# Tuning a Nanobody Against GrpE, Swap by Swap

The target is protein GrpE from Eubacteriales, and the binder is a nanobody. Residues are numbered sequentially along each chain as shown.

Target sequence: MENEKKDIDNLQDDVAVSEEIDKNVNLEQESCSDKEVLESESDGICSNDDENSQNEESEPALRIGLLEKTIKDKEDAYLRLNAEYSNYRRRTSEEKLTIGLFANEKIMSELIPIIDNMERALSSFDEKESSMYQGVDLVYKQLIDVLAKQGLEEIYPKMGDDFDHNFHMAVLQEPSEEFEAGKVTMVLQRGYKLGKKVLRAAMVKVSS

Starting nanobody: EVQLVESGGGLVQAGGSLRLSCVASGITLDDGLTAWYRQPPGNERDWVATIEGDKPTYADSVKGRFTVSRDNAKNTLYLQMNSLEPEDTATYYCWDYLSSIWGQGTLVTVSS

Modelled complex:
């Protein structure tokens, strides 16, 4: 079942190593050549053949019975192998997605302070229409866009949002006339996350 | 390399005092925003005190007992901790807004 052409087309991503076929089926006969085939030797203990079955079909009937047991054993082994292969494919696919996220984590974390510095540089310009400002702003926006395409998302709560310990870290607490206790009153530093992982919490002022 | 290095932690008895230092290198603290945090054993990191320019701000739990200050000549942030209580036991970290970096922390243990 799992050997559909479609599954083969996905081989590049999942590496279906266990699809190896026993091409040497004349292997030491009985297909007992694989390590699992080692147990096939025990099926030779078909004690029912010593009964001299009362009908004259002695040897051919015993031979057929032995072959039928062998077929069933191989079918059972094949089904087990398919289940193991299916589980391996599923597990490998999940691990591949996780590895993809982790591959970028370190470099993205190291880029965050650079993004901060670009934001500060942009905010220090007096002339927002100068060609120098516009050039740096373009580079900044291109950088953000590239990182967003790779899964980087900013954490930037609005004023009045609830403080969330999972995404925010307080830098100071002050009484506020506009907001009740426990609200974000200002964002001092953007946070960033990559998928579900918070790379850096947003640093905020919190009402007390 | 930009670094913040905390020091001055140690074992102190309740009611005692301790002064923590955070030395910056690769950046200048000057009138910037810098802060102290603490992480009690098994808990999350909590805000302790912030200094921006000459304006200090404190968490309610340490107000009146702790004093944050900065020595620009030594490029060092200080946290003077007085009237220490067992609840003040934590690893103390400094944080700088401009560089967005943390120090590695210094452990303070207050015995009863």
């Amino acid at each position: 079942m799992e050997n559909e052409k479609k599954d083969i087309d996905n081989l590049q991503d999942d590496v279906a190593v266990s699809e190896e076929i026993d091409k040497n089926v004349n292997l030491e006969q009985e297909s007992c050549s694989d390590k699992e085939v080692l147990e096939s030797e025990s099926d030779g203990i078909c004690s029912n053949d010593d009964e001299n079955s009362q009908n004259e079909e002695s040897e051919p009937a015993l031979r057929i019975g032995l072959l039928e047991k062998t077929i069933k054993d191989k079918e059972d082994a094949y089904l087990r192998l398919n289940a193991e292969y299916s589980n391996y494919r599923r597990r490998t696919s999940e691990e591949k997605l996780t590895i993809g996220l982790f591959a970028n984590e370190k470099i993205m974390s190291e880029l965050i302070p650079i993004i901060d510095n670009m934001e500060r540089a942009l905010s220090s310009f007096d002339e927002k229409e100068s060609s120098m400002y516009q050039g740096v702003d373009l580079v900044y926006k291109q950088l953000i866009d590239v990182l967003a395409k790779q899964g980087l998302e900013e954490i930037y709560p609005k004023m009045g949002d609830d403080f969330d310990h999972n995404f925010h870290m307080a830098v100071l607490q002050e009484p506020s006339e506009e907001f009740e206790a426990g609200k974000v009153t200002m964002v001092l530093q953007r946070g960033y996350k990559l998928g579900k992982k918070v790379l850096r919490a947003a640093m905020v002022k919190v009402s007390s | 390399e930009v670094q913040l290095v905390e020091s001055g932690g140690g074992l102190v008895q309740a009611g005692g005092s301790l002064r923590l230092s955070c030395v910056a290198s690769g950046i200048t603290l000057d009138d910037g925003l810098t802060a102290w945090y603490r992480q009690p054993p098994g808990n999350e990191r909590d805000w302790v005190a912030t200094i921006e320019g000459d304006k200090p701000t404190y968490a309610d739990s340490v107000k009146g007992r702790f004093t944050v200050s900065r020595d620009n000549a030594k490029n060092t942030l200080y946290l003077q901790m007085n009237s220490l209580e067992p609840e003040d036991t934590a690893t103390y970290y400094c944080w700088d807004y401009l560089s967005s970096i943390w120090g590695q922390g210094t452990l303070v243990t207050v015995s009863s």

Every structure and every binding outcome described here was computed by a structure prediction model; none was measured in a laboratory.

## 1. S to H at position 100

The starting design is the first incumbent. Its S100 sits in CDR3, the third of the nanobody's binding loops, and hydrogen-bonds to the target's Q189. What happens if this small residue becomes a histidine, which can also hydrogen-bond but is much bulkier?

The candidate is predicted to bind worse than the incumbent, so S100 stays. The model does not settle on a clear placement for the altered complex, which means no new contacts can be read for H100. A likely reason is size: a ring has to fit where a very small side chain sat.

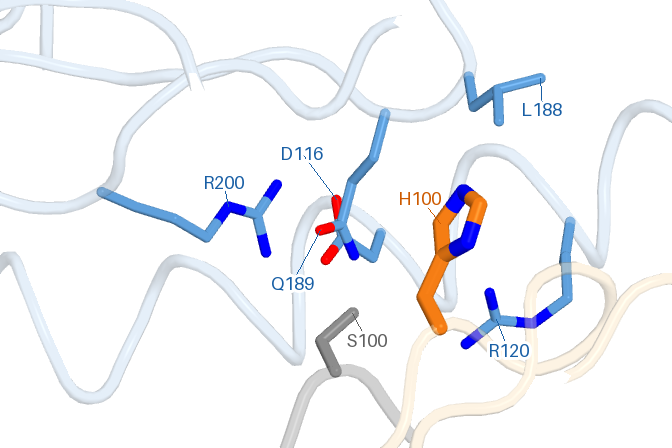
Close-up of S to H at position 100, with the old side chain in gray, the new one in orange and the target's D116, R120, L188, Q189 and R200 in blue. Each close-up shows one of several predicted models, with close polar atoms joined by dashes; the text follows the consensus of the predictions, so the two can differ.

## 2. W to M at position 95

W95, also in CDR3, lies against V171 and M203 of the target, both hydrophobic. Methionine is hydrophobic too, but slimmer and more flexible. Can it do the tryptophan's job?

The modelled interaction gets much weaker, and W95 is kept. No dependable arrangement emerges for M95, so its contacts remain unknown. The loss probably reflects the missing aromatic surface, since methionine keeps the greasy character but not the broad, flat face.

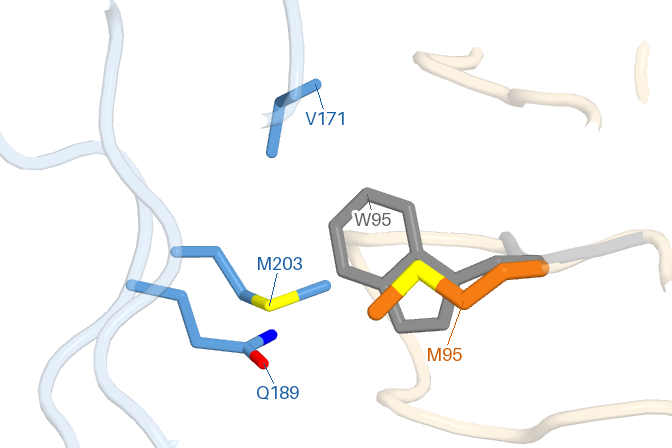
Close-up of W to M at position 95, laid onto the earlier design's pose, with the target's V171, Q189 and M203.

## 3. Y to E at position 97

Y97 is another CDR3 residue. Its side chain hydrogen-bonds to the backbone of the target's L188 and also rests against that leucine. How would a negatively charged glutamate fare in its place?

This swap is predicted to diminish binding by a large margin, and the incumbent keeps Y97. The model gives no trustworthy position for E97. Charge is the plausible culprit: a carboxylate gains little from sitting beside a leucine, and it must shed water to get there.

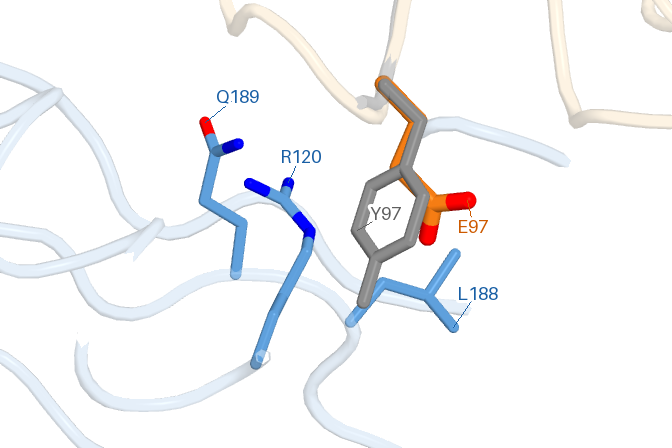
Close-up of Y to E at position 97, laid onto the earlier design's pose, with the target's R120, L188 and Q189.

## 4. L to F at position 33

L33 sits in CDR1, the first binding loop, and makes hydrophobic contact with the target's V171. Phenylalanine is hydrophobic as well, but larger and aromatic. Does more surface help here?

The candidate ranks worse, and L33 remains. The predicted complex is too uncertain to show what F33 would touch. The ring may simply be too big for the space that leucine occupies.

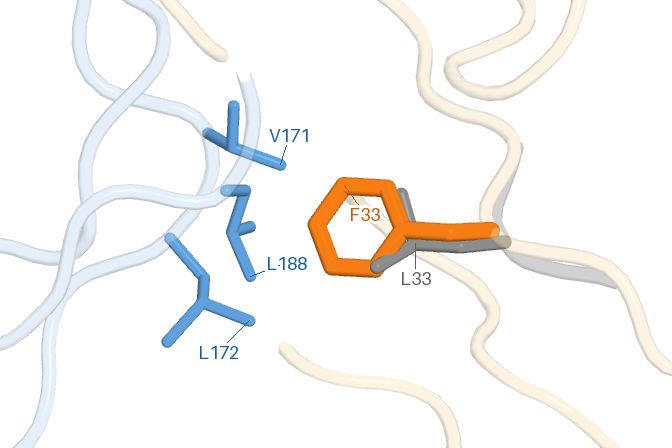
Close-up of L to F at position 33, laid onto the earlier design's pose, with the target's V171, L172 and L188.

## 5. L to M at position 33

Suppose the same leucine, still resting on V171, gives way to methionine, which is unbranched, flexible and free of any ring. Is that a gentler change?

Predicted binding is again weaker, and the incumbent is unchanged. The model offers no reliable view of M33. Methionine is longer and floppier than leucine, so it may pay more to be held still against the target's valine.

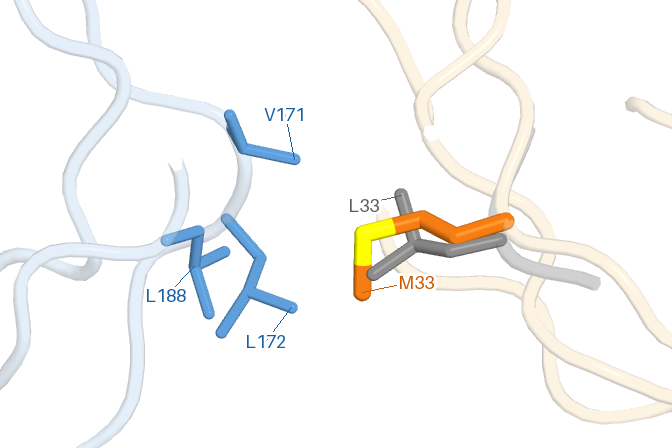
Close-up of L to M at position 33, with the target's V171, L172 and L188.

## 6. L to Y at position 98

L98 is in CDR3, and its backbone, rather than its side chain, hydrogen-bonds to the target's R120. In principle any amino acid could supply that bond. So is the side chain free to become tyrosine?

Apparently not without a cost: the candidate is predicted to bind worse, and L98 stays. With no settled pose for Y98, it is impossible to say whether the backbone bond survives. The contacts do not explain this result.

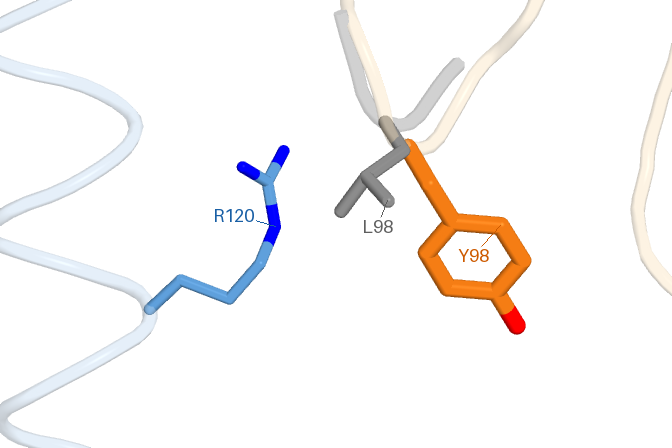
Close-up of L to Y at position 98, with the target's R120.

## 7. L to V at position 33

Back in CDR1, L33 still leans on V171. Valine is the smaller relative of leucine, equally greasy but shorter. Would trimming the side chain be tolerated?

The modelled interaction weakens greatly, and leucine holds its place. No firm placement of V33 is available. A shorter side chain may not fill the space beside the target's valine, which would leave the contact poorly packed.

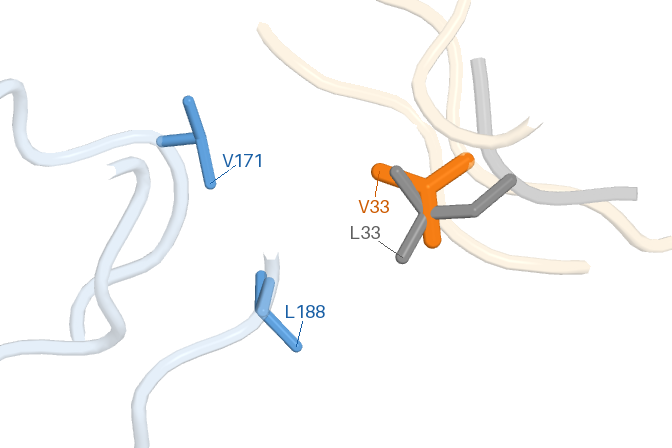
Close-up of L to V at position 33, with the target's V171 and L188.

## 8. W to L at position 95

W95 still covers V171 and M203 in the incumbent. If methionine is a poor stand-in, might leucine, compact and branched, do better?

It ranks far worse than the incumbent, so the tryptophan stays. Here too the model cannot place the new residue with confidence. The inference drawn for methionine fits leucine equally well: both are hydrophobic, and neither has an aromatic face to spread over the target.

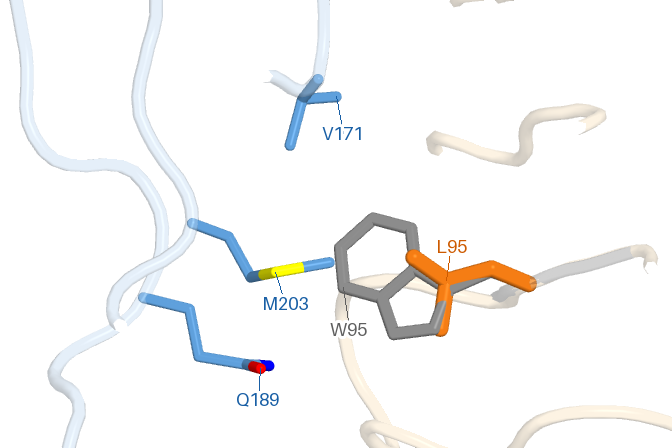
Close-up of W to L at position 95, laid onto the earlier design's pose, with the target's V171, Q189 and M203.

## 9. S to D at position 100

S100 keeps its hydrogen bond to the target's Q189. Aspartate is only modestly larger than serine and can hydrogen-bond too, but it brings a negative charge. Does the site accept it?

Predicted binding is far weaker, and S100 is retained. D100 has no well-defined contacts in the model. The added charge is a reasonable suspect, because Q189 is neutral and cannot balance it, although the uncertain pose leaves this open.

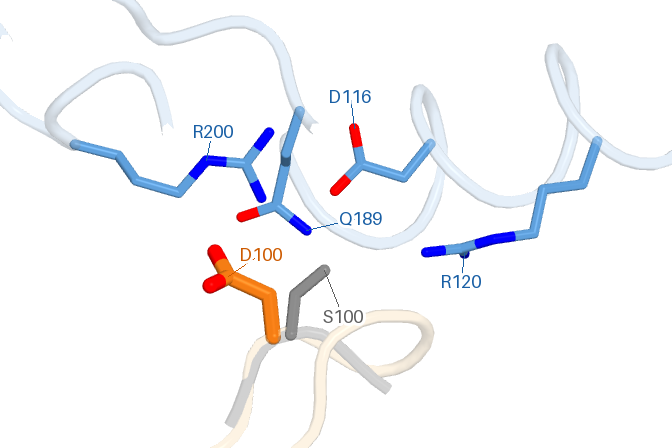
Close-up of S to D at position 100, laid onto the earlier design's pose, with the target's D116, R120, Q189 and R200.

## 10. Y to F at position 97

Y97 both hydrogen-bonds to the backbone of L188 and rests against its side chain. Phenylalanine keeps the ring and drops the hydroxyl. How much is that hydroxyl worth?

Very little, by this prediction: the candidate ranks about level with the incumbent, and Y97 stays in place. F97 still lies against the target's L188, while the hydrogen bond is gone. This suggests that hydrophobic contact matters more here than the polar one.

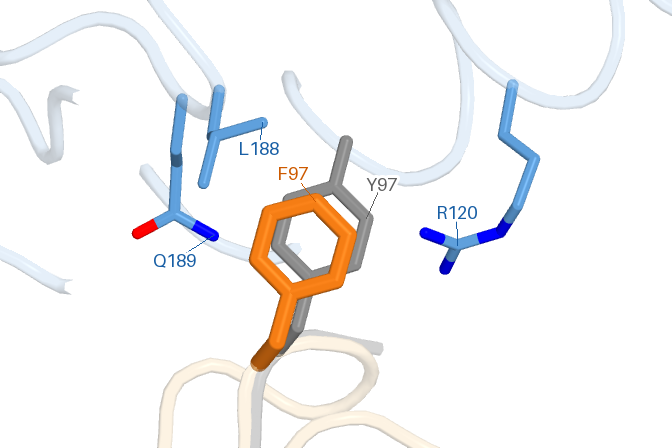
Close-up of Y to F at position 97, with the target's R120, L188 and Q189.

## 11. Y to L at position 97

Now the ring goes as well. Y97, with its hydrogen bond and its contact with L188, is replaced by leucine, a purely aliphatic side chain. Does position 97 need an aromatic residue at all?

The swap is predicted to boost binding, and the candidate becomes the new incumbent, carrying L97 forward. L97 touches both L188 and Q189 of the target. Elsewhere the nanobody's Y37 loses its contact with A170's side chain, and W102 loses its contact with M203, so the gain comes despite some losses. A compact, flexible greasy side chain probably suits the target's leucine better than a rigid ring.

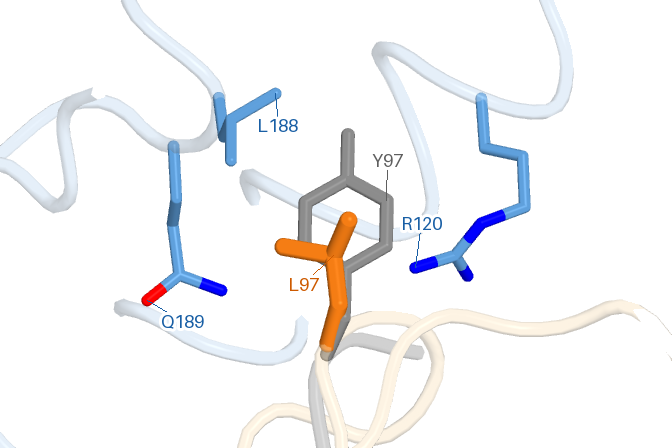
Close-up of Y to L at position 97, with the target's R120, L188 and Q189.

## 12. L to W at position 98

In the new incumbent, the neighboring L98 lies against the target's R120. Tryptophan offers much more surface to set against that arginine. Does the extra area pay off?

Predicted binding is essentially unchanged, and L98 is kept. W98 also rests on R120, so the larger side chain reaches the same partner without a visible benefit. Tyrosine ranked worse at this position, but in the earlier background with Y97, so the two aromatic swaps are not a clean comparison.

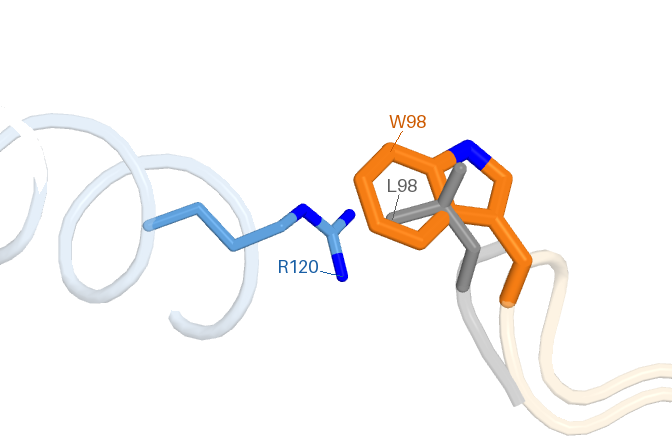
Close-up of L to W at position 98, with the target's R120.

## 13. L to I at position 33

L33 is still in contact with V171. Isoleucine has the same number of carbons as leucine, but branches closer to the backbone. Is matching the size enough?

Nearly so: the candidate comes out about even with the incumbent, which keeps L33. I33 is modelled against the target's L188 instead of V171. One hydrophobic neighbor seems to replace another, which would fit the flat result.

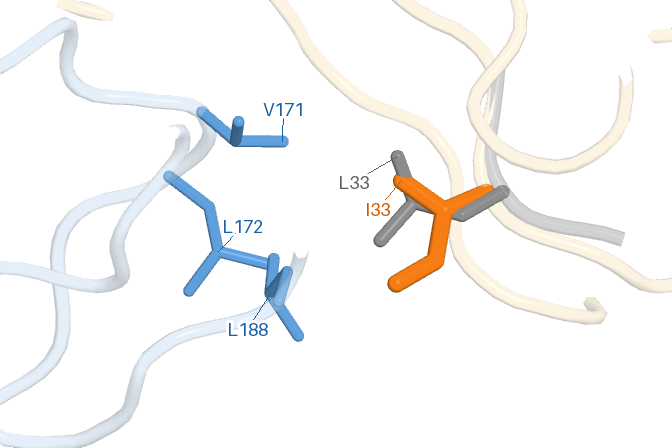
Close-up of L to I at position 33, with the target's V171, L172 and L188.

## 14. L to I at position 97

The incumbent's L97 lies against L188 and Q189. Does the same rearrangement of carbons, leucine to isoleucine, pass as quietly here?

It does not; the candidate is predicted to bind worse, and L97 stays. The side-chain contacts with L188 and Q189 disappear, and the backbone of I97 hydrogen-bonds to Q189 instead. S100 also gains a hydrogen bond to the target's R200, yet the new polar contacts do not make up the difference. Branching near the backbone makes isoleucine stiffer, which may keep it from settling against L188.

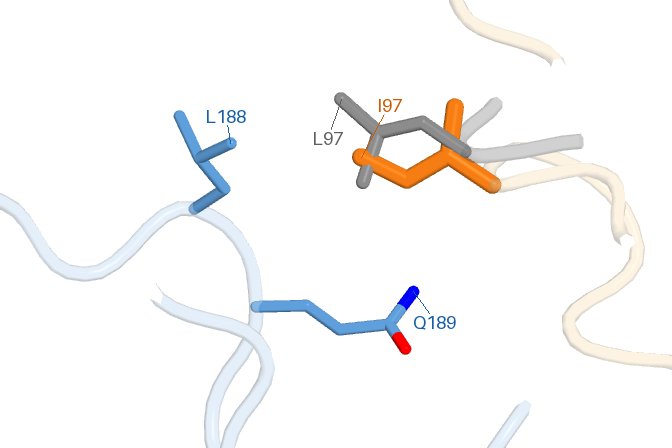
Close-up of L to I at position 97, with the target's L188 and Q189.

## 15. T to R at position 50

T50 belongs to CDR2, the second binding loop. Its side chain hydrogen-bonds to the backbone of V171, and it also sits against V171 and L172. What if it becomes arginine, long and positively charged?

The modelled interaction gets far weaker, and T50 remains. The model finds no convincing placement for R50. A long, charged side chain is likely a poor replacement for a small one tucked beside two hydrophobic residues.

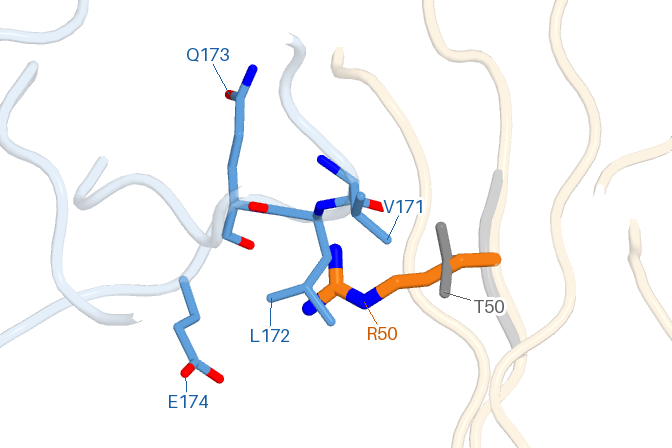
Close-up of T to R at position 50, laid onto the earlier design's pose, with the target's V171, L172, Q173 and E174.

## 16. T to Y at position 57

T57, also in CDR2, makes a modest contact with the target's L172. Tyrosine is far larger, with an aromatic ring and a hydroxyl at its tip. Is there room for it, and something to touch?

The candidate ranks better and becomes the incumbent, with Y57 joining L97. Y57 contacts E174 as well as L172, and the nanobody's E52 now forms a salt bridge with the target's K205. The larger side chain probably helps by covering more of the target, though the prediction cannot separate its share from that of the new salt bridge.

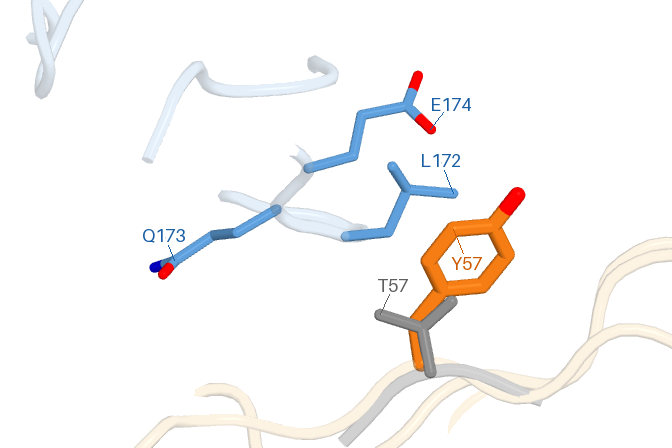
Close-up of T to Y at position 57, with the target's L172, Q173 and E174.

## The best design and what this target wants

The best design overall is the starting nanobody with two swaps, Y to L at position 97 and T to Y at position 57. It is predicted to bind far better than the start, and the model is moderately confident in its interface.

Final nanobody: EVQLVESGGGLVQAGGSLRLSCVASGITLDDGLTAWYRQPPGNERDWVATIEGDKPYYADSVKGRFTVSRDNAKNTLYLQMNSLEPEDTATYYCWDLLSSIWGQGTLVTVSS

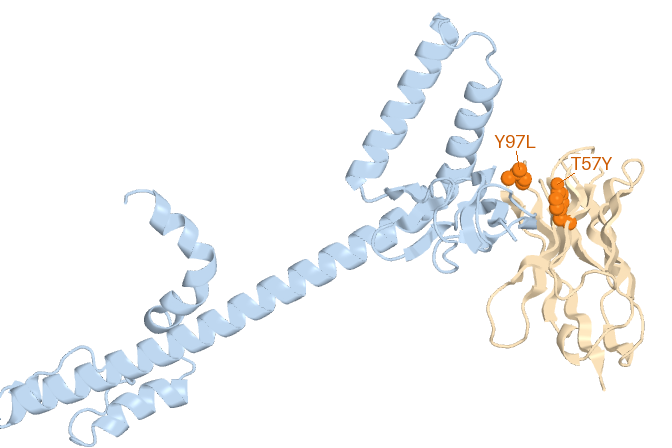
The whole final complex, with the target in pale blue, the binder in pale orange and the side chains that differ from the start shown as orange spheres.

The predictions favor a binder that lays hydrophobic side chains along the target's V171, L172 and L188, with a few well-placed polar contacts around them. At position 95 they favor tryptophan, which covers V171 and M203; smaller, non-aromatic replacements cost a great deal. Position 33 wants a mid-sized aliphatic residue: leucine or isoleucine serves, while valine, methionine and phenylalanine rank lower.

Position 97 rewards leucine in particular. An aromatic ring is workable, isoleucine is weaker than leucine, and glutamate is best avoided. At position 57, a large aromatic residue that reaches L172 and E174 looks useful, perhaps helped by the salt bridge between E52 and K205.

Small polar residues look right at positions 50 and 100, where T50 meets V171 and L172 and S100 bonds to Q189. Arginine at 50, and aspartate or histidine at 100, all rank lower. Position 98 is less clear: its backbone bonds to R120, leucine works, tryptophan brings no gain and tyrosine ranks worse in the earlier background.

The framework residues Y37, W47 and W102 also touch the target, W47 most broadly, but no swap tests them, so their importance is only suggested by their contacts. The broadest caution is against putting charge where the binder meets hydrophobic residues, or changing the size of a side chain that already fits.